# Substitutions in a minibinder against a DUF4258 domain-containing protein

The target was a DUF4258 domain-containing protein: MDPVILASARKHGIEDTDMLHAYRNPIRVFQADDLVMLIGADETGRLLEVGVVAGDGVEFIVHAMAARPRFLERP

The starting minibinder was: GAEEVLEEARKNARTKEEIKRYMKLLVREFFKMKSEKEMREFIRRIRKVFREKGLEQEGDLVIGILALAMMTEELSEEEANNMVDEMMEVFK

Here is the predicted structure of the unmutated complex.
């Protein structure tokens, strides 16, 4: 099922196709409460952080930007 | 304050518009909080209230917004309120 992309996800200028590529091909996944943060590459190999919230059978992409270093470090 | 909003939501949130209104009031109270401990306890209380009212999925949405606010520190109250509107528009 395709996710719904919110305006909040677009505020950092990440293209929808790049968000979706990272969303479909995550290399790391973090969960905090009901937010899932996916780390994945865009089409040029740059790592993105993509935030997802799910409810009522729908997944929303609520956040997308260049992955911050803390998500790239080992736990 | 936050306890009053939770109690009013427990008692009164019934229609889609009422649920959205209380979600935004919860957002407002969250943005007043100063400590992560306080924020996390508030999230636990929100989940409990929404679950008790049979609104677990709506609770999941608002809690996801609050978690994003904690994680990014860039999300404003206005942006969070817009997210409530956008997400609830998808719900029937």
């Amino acid at each position: 099922m395709d996710p719904v992309i919110l305006a909040s996800a677009r505020k950092h200028g990440i293209e929808d196709t790049d968000m979706l590529h990272a969303y479909r091909n995550p290399i790391r996944v973090f969960q905090a409460d009901d937010l899932v943060m996916l780390i994945g590459a865009d089409e040029t190999g740059r790592l993105l952080e993509v935030g997802v919230v799910a409810g009522d059978g729908v997944e929303f992409i609520v956040h997308a930007m260049a992955a911050r270093p803390r998500f790239l470090e080992r736990p | 304050g936050a306890e009053e909003v939770l109690e009013e939501a427990r008692k009164n949130a019934r229609t889609k518009e009422e649920i959205k209104r209380y979600m935004k009031l919860l957002v407002r109270e969250f943005f007043k909080m100063k400590s992560e401990k306080e924020m996390r306890e508030f999230i636990r209380r929100i989940r409990k209230v929404f679950r008790e009212k049979g609104l677990e999925q709506e609770g999941d949405l608002v809690i996801g917004i609050l978690a994003l606010a904690m994680m990014t520190e860039e999300l404003s109250e206005e942006e969070a309120n817009n997210m409530v509107d956008e997400m609830m528009e998808v719900f029937k």

All structures and effects on binding described here were computed, not measured.

## Design 1: p.Ile63Arg and p.Met87Leu

In the starting binder, which served as the first reference, Ile63 rested against target Asp34, and Met87 against target Leu6, Val53 and Phe60. Relative to the reference, the pair was predicted to disfavor complex formation.

Arg63 formed salt bridges with target Asp33 and Asp34, but binder Arg47 lost its own bridge to Asp34, and Leu87 no longer reached Val53. The new charge may have partly displaced an existing interaction while the hydrophobic packing thinned.

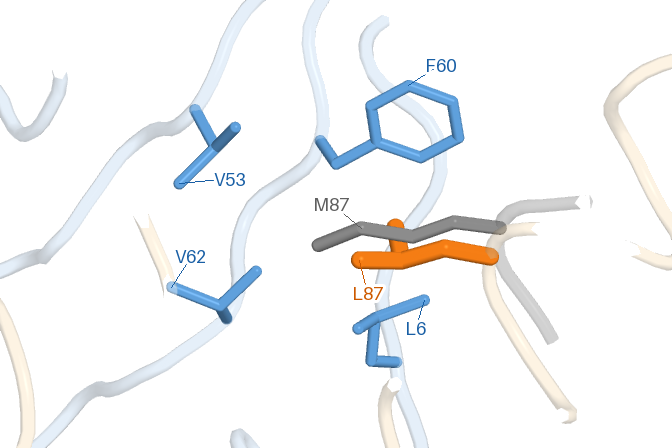
Binder p.Met87Leu, with the old side chain in gray, the new one in orange, and target Leu6, Val53, Phe60 and Val62 in blue. These views use one predicted model apiece and draw its polar contacts as dashes; only those that persist from model to model count as bonds in the text.

## Design 2: p.Met87Trp and p.Val90Glu

Binder Met87 and Val90, on helix 5, together covered target Leu6, Val53, Val58 and Phe60. After these substitutions, the binder showed a large loss in predicted affinity.

The complex could not be modelled with confidence, so there were no new contacts to interpret. A bulky indole and a carboxylate could each suit this hydrophobic patch poorly, but their effects were not separated.

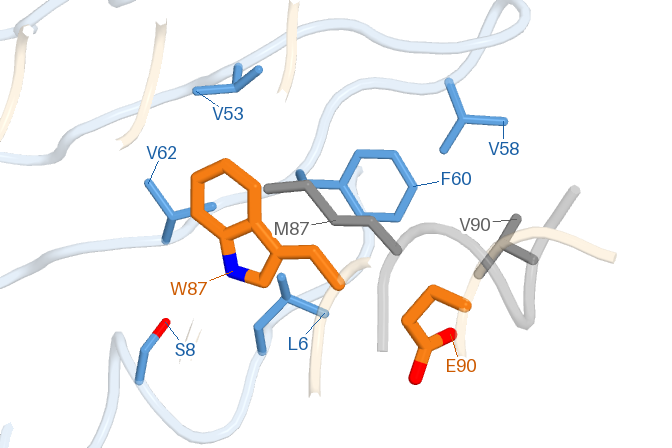
Binder p.Met87Trp and p.Val90Glu with target Leu6, Val53, Val58 and Phe60.

## Design 3: p.Glu58Phe

Binder Glu58, on helix 4, had no consistent contact with the target. Predicted affinity improved with phenylalanine here, and this design became the reference.

Phe58 made no lasting contact either. Elsewhere, binder Leu61 gained a contact with target Gly55 while binder Phe91 lost one, and binder Gln57 lost its hydrogen bond to the backbone of target Asp56. These shifts did not clearly explain the gain.

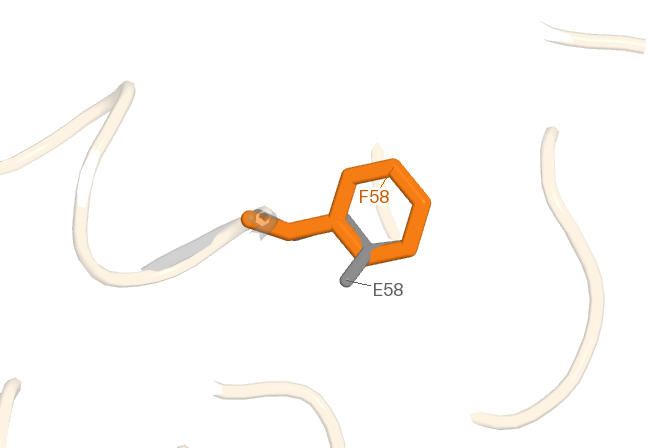
Binder p.Glu58Phe, with no target residue near enough to be drawn.

## Design 4: p.Glu79Phe

Binder Glu79, on helix 5, formed a salt bridge with target Lys11. Introduced into this binder, phenylalanine was a setback for predicted binding.

Phe79 only grazed the lysine. The likely cost was removing a polar partner from the target's charged amino group without providing useful packing in return.

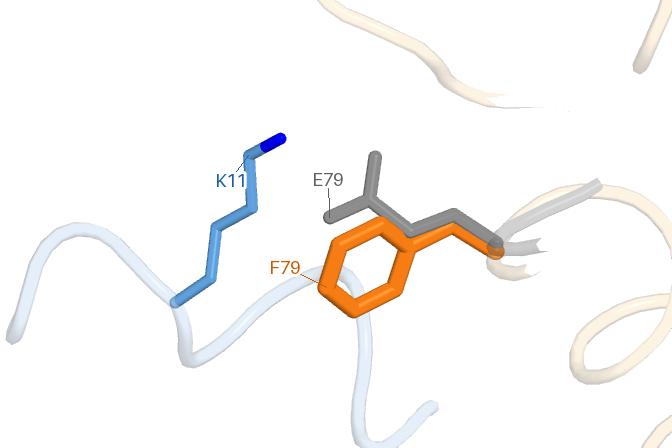
Binder p.Glu79Phe beside target Lys11.

## Design 5: p.Glu79Tyr and p.Phe91Asn

Binder Glu79 paired with target Lys11, while Phe91, near the binder's C-terminus, lay against target Asp56, Val58 and Phe60. Compared with the reference, these substitutions were predicted to strongly disfavor complex formation.

Both new side chains made only marginal contact with those partners. Losing a salt bridge and aromatic packing together probably loosened helix 5 at two separate points, although the share due to each remained unknown.

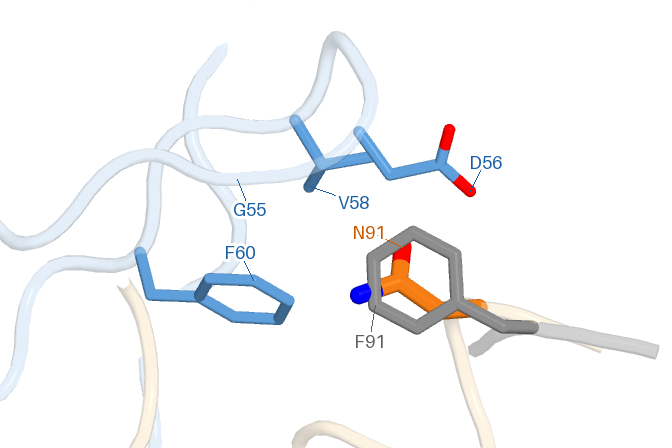
Binder p.Phe91Asn with target Gly55, Asp56, Val58 and Phe60.

## Design 6: p.Met71Ile

Binder Met71, on helix 4, nestled among target Leu35, Met37 and Phe71 and made a backbone hydrogen bond to target Arg70. After the substitution, computed affinity was about level with the reference, which stayed in place.

Ile71 kept the hydrogen bond and the contact with target Phe71 but gave up Leu35 and Met37. Methionine's longer reach therefore seemed dispensable here.

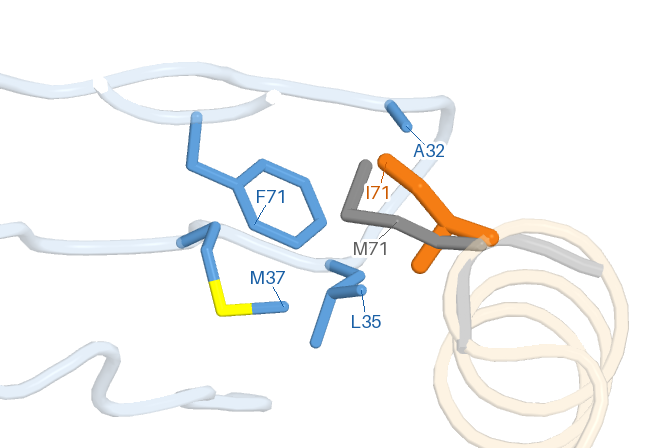
Binder p.Met71Ile with target Ala32, Leu35, Met37 and Phe71.

## Design 7: p.Arg40His and p.Met83Val

Binder Arg40, on helix 3, formed a salt bridge with target Asp33, and binder Met83, on helix 5, touched target Leu6, Ser8 and Val62. Predicted affinity was essentially unaltered, and neither substitution was kept.

His40 and Val83 scarcely reached those partners. This suggested that neither long side chain was essential, a reminder that a visible contact need not contribute much.

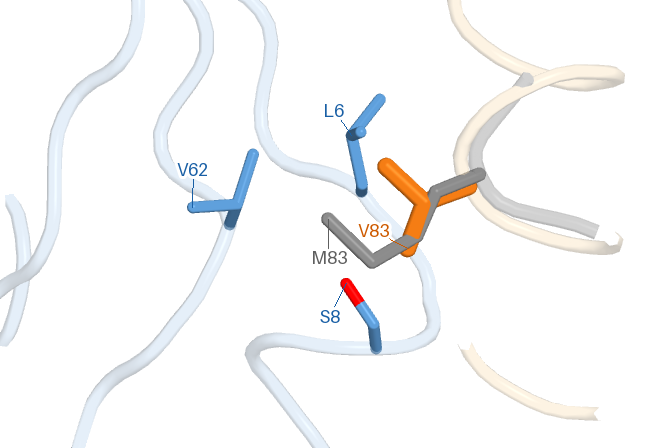
Binder p.Met83Val with target Leu6, Ser8 and Val62.

## Design 8: p.Glu86Phe

Binder Glu86, on helix 5, leaned on target Leu6 and hydrogen-bonded to the backbone of target Ala7. Phenylalanine here was a major setback for modelled binding.

The ring packed against target Val4 and Leu6, but the hydrogen bond was gone. A backbone polar group is costly to cover without a partner, which may be why the added hydrophobic contact did not compensate.

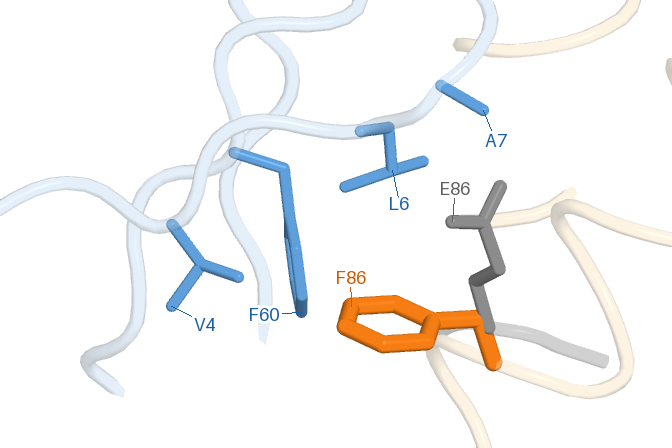
Binder p.Glu86Phe with target Val4, Leu6, Ala7 and Phe60.

## Design 9: p.Ala67Ser and p.Leu68Ser

On binder helix 4, Ala67 touched target Leu35, and Leu68 touched target Leu35, Val62 and His63. In the prediction, the two serines left complex formation largely unaffected, and they were not carried forward.

Both sat at the limit of contact with the target. The contacts did not explain why losing the leucine's packing cost so little.

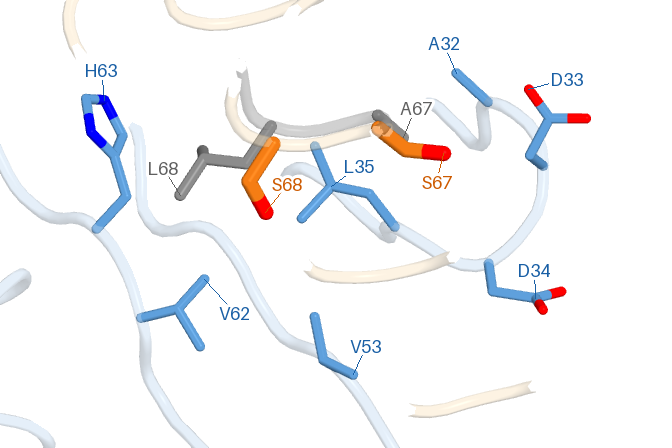
Binder p.Ala67Ser and p.Leu68Ser with target Ala32 through Leu35, Val53, Val62 and His63.

## Design 10: p.Ala67Glu

Binder Ala67 touched only target Leu35, next to the target's acidic loop. After the substitution, the binder showed a gain in predicted affinity and became the reference.

Glu67 packed against target Ala32, Asp33 and Leu35 and hydrogen-bonded to the backbone of Asp33, Asp34 and Leu35. Those bonds apparently outweighed repulsion from the two aspartates. Even an acidic loop can accommodate a carboxylate when its backbone NH groups are available.

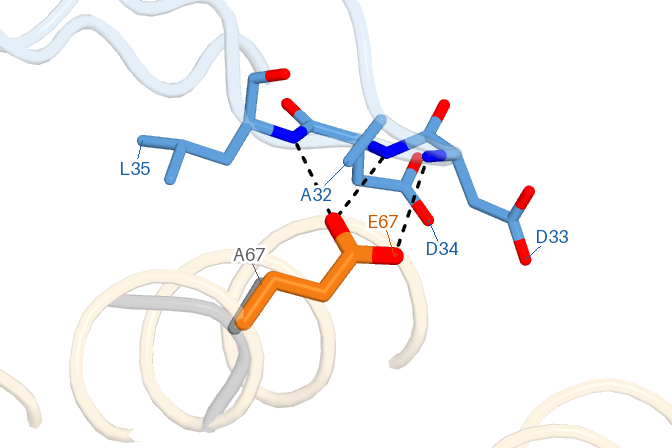
Binder p.Ala67Glu with target Ala32, Asp33, Asp34 and Leu35.

## Design 11: p.Glu67Lys and p.Glu74Asp

Binder Glu67 held the backbone of target Asp33 through Leu35, while Glu74, in a binder loop, hydrogen-bonded to target His12. Predicted affinity was compromised by the pair.

Lys67 formed a salt bridge with target Asp34, and Asp74 kept His12 while adding a salt bridge and a backbone hydrogen bond with target Lys11. However, position 67 lost its backbone bonds, and binder Thr72 lost contact with target His63 and Arg68. These losses plausibly outweighed the new charge pairs, though neither substitution was tested alone.

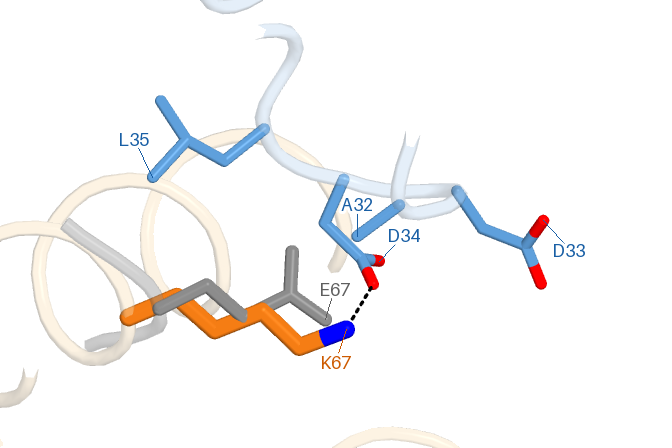
Binder p.Glu67Lys with target Ala32, Asp33, Asp34 and Leu35.

## Design 12: p.Asp60Lys and p.Met83Ile

Binder Asp60, on helix 4, sat against the like-charged target Asp34, and binder Met83 contacted target Leu6, Ser8 and Val62. Together, the substitutions were an improvement for predicted binding, and both entered the reference.

Lys60 formed a salt bridge with Asp34, Ile83 touched only Ser8, and binder Gln57 regained its bond to the backbone of target Asp56. Turning repulsion into attraction was a plausible reason, but a contribution from Ile83 could not be excluded.

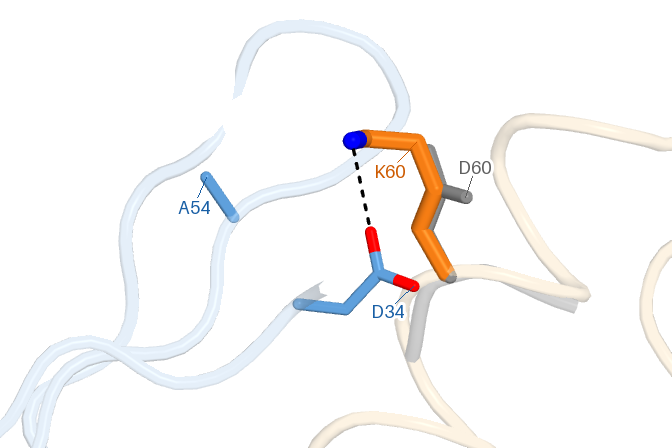
Binder p.Asp60Lys with target Asp34 and Ala54.

## Design 13: p.Glu79Gln

Binder Glu79 still formed its salt bridge with target Lys11. Relative to the reference, glutamine was predicted to leave complex formation about the same, so glutamate stayed.

Gln79 hydrogen-bonded to the lysine. Taken with the aromatic replacements, this suggested that the position needed a well-placed polar group more than a full negative charge.

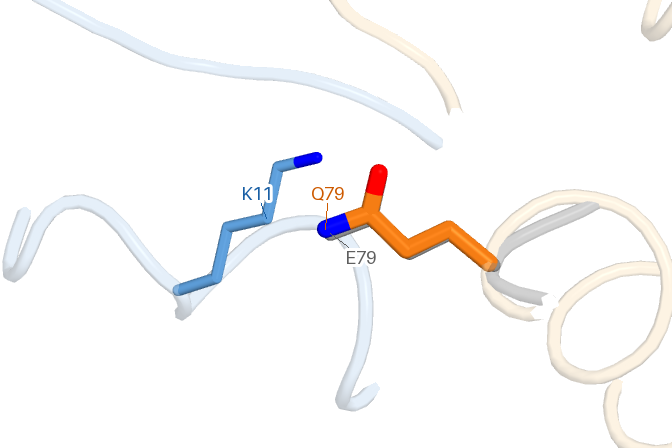
Binder p.Glu79Gln beside target Lys11.

## Design 14: p.Lys60Tyr

Binder Lys60 both lay against target Asp34 and paired with its charge. With tyrosine instead, the binder lost computed affinity relative to the reference.

Tyr60 still touched the aspartate but made no polar bond to it. Packing alone was apparently a poor match for this carboxylate.

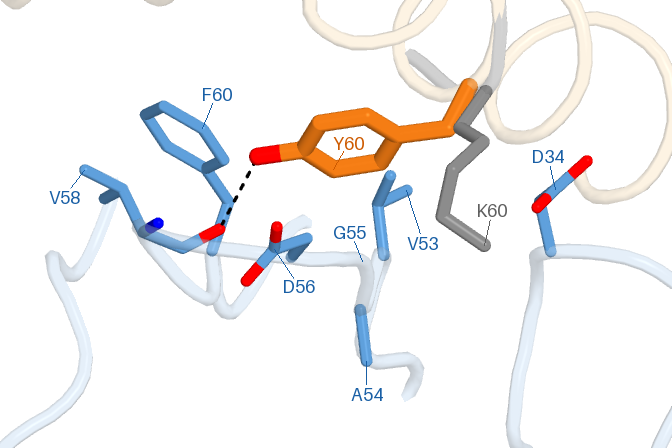
Binder p.Lys60Tyr with target Asp34, Val53 through Asp56, Val58 and Phe60.

## Design 15: p.Leu61Asp and p.Ile83Val

Binder Leu61, on helix 4, covered target Gly55 and Phe60, while binder Ile83 touched target Ser8. Predicted affinity fell with this pair.

Asp61 hardly met the target, Val83 shifted to target Val62, and binder Phe91 lost target Val58. Because Val83 had been tolerated in design 7, albeit in another background, placing a charge by a hydrophobic surface seemed the likelier cause.

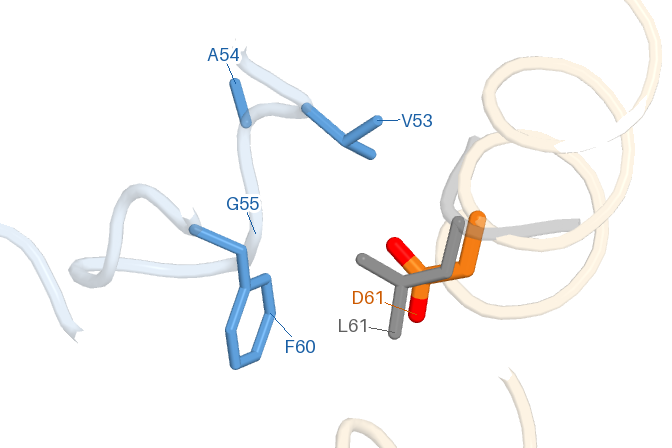
Binder p.Leu61Asp with target Val53, Ala54, Gly55 and Phe60.

## Design 16: p.Lys60His

Histidine replaced binder Lys60, a salt-bridge partner of target Asp34. It was a neutral change for predicted binding, and lysine was retained.

His60 kept the packing and hydrogen-bonded to the aspartate. Set beside the tyrosine result, this implied that a direct polar bond mattered, whether or not it was a salt bridge.

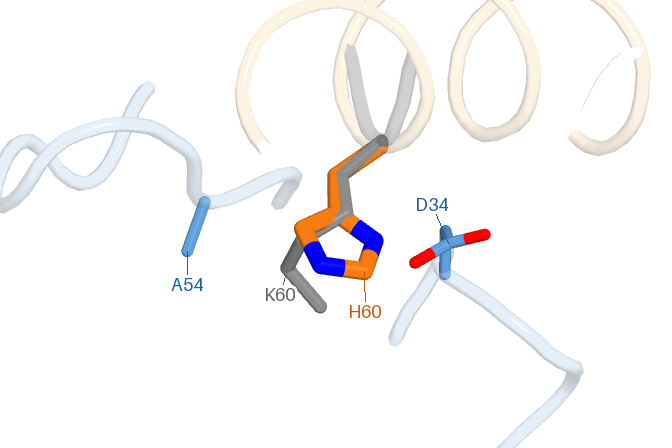
Binder p.Lys60His with target Asp34 and Ala54.

## Design 17: p.Glu86Val

Binder Glu86 lay against target Leu6 and Ala7 and bonded to the Ala7 backbone. Relative to the reference, valine was predicted to disfavor complex formation.

Val86 kept only Leu6, and binder Gln57 and Leu61 lost interactions with target Asp56 and Gly55, respectively. As with phenylalanine, the missing bond to Ala7 was the probable cost.

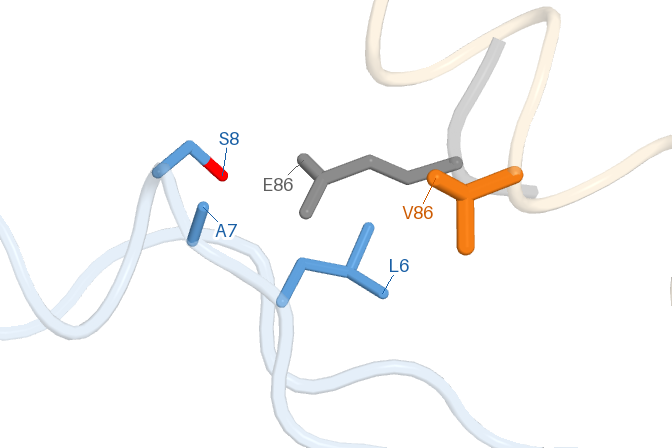
Binder p.Glu86Val with target Leu6, Ala7 and Ser8.

## The best design

Design 12, carrying p.Glu58Phe, p.Asp60Lys, p.Ala67Glu and p.Met83Ile, stood as the best overall. Its predicted binding was far better than that of the starting binder, and its interface was modelled with confidence.

Its sequence was: GAEEVLEEARKNARTKEEIKRYMKLLVREFFKMKSEKEMREFIRRIRKVFREKGLEQFGKLVIGILELAMMTEELSEEEANNIVDEMMEVFK

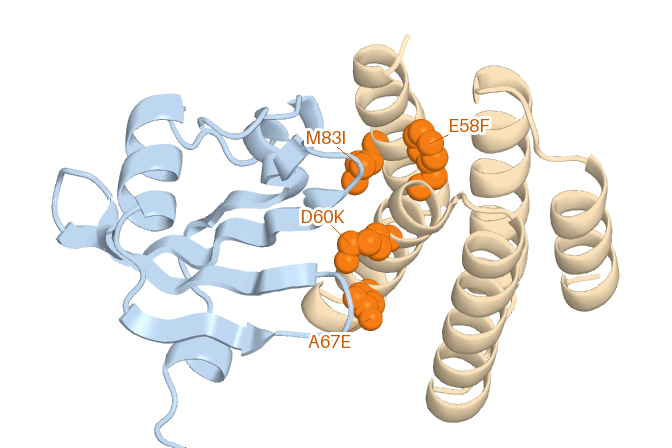
The final complex, with the target in pale blue, the binder in pale orange and side chains differing from the start as orange spheres.

## What this target wants from a binder

The predictions favored glutamates that bond to the target's backbone: binder Glu67 at target Asp33 through Leu35, and binder Glu86 at target Ala7. They also favored polar partners for charged side chains, with Lys or His at binder position 60 facing target Asp34, and Glu or Gln at 79 facing target Lys11. Phe was preferred to Glu at binder position 58, for unclear reasons.

Hydrophobic binder residues Leu61, Met87, Val90 and Phe91 around target Phe60 appeared worth preserving, although that evidence came entirely from paired substitutions. Binder positions 40, 68, 71 and 83 seemed more forgiving.

The predictions argued against trading hydrogen bonds or salt bridges for packing alone at binder positions 60, 79 and 86, and against putting polar groups on the target's Phe60 patch. New salt bridges that came at the expense of existing interactions were also disfavored.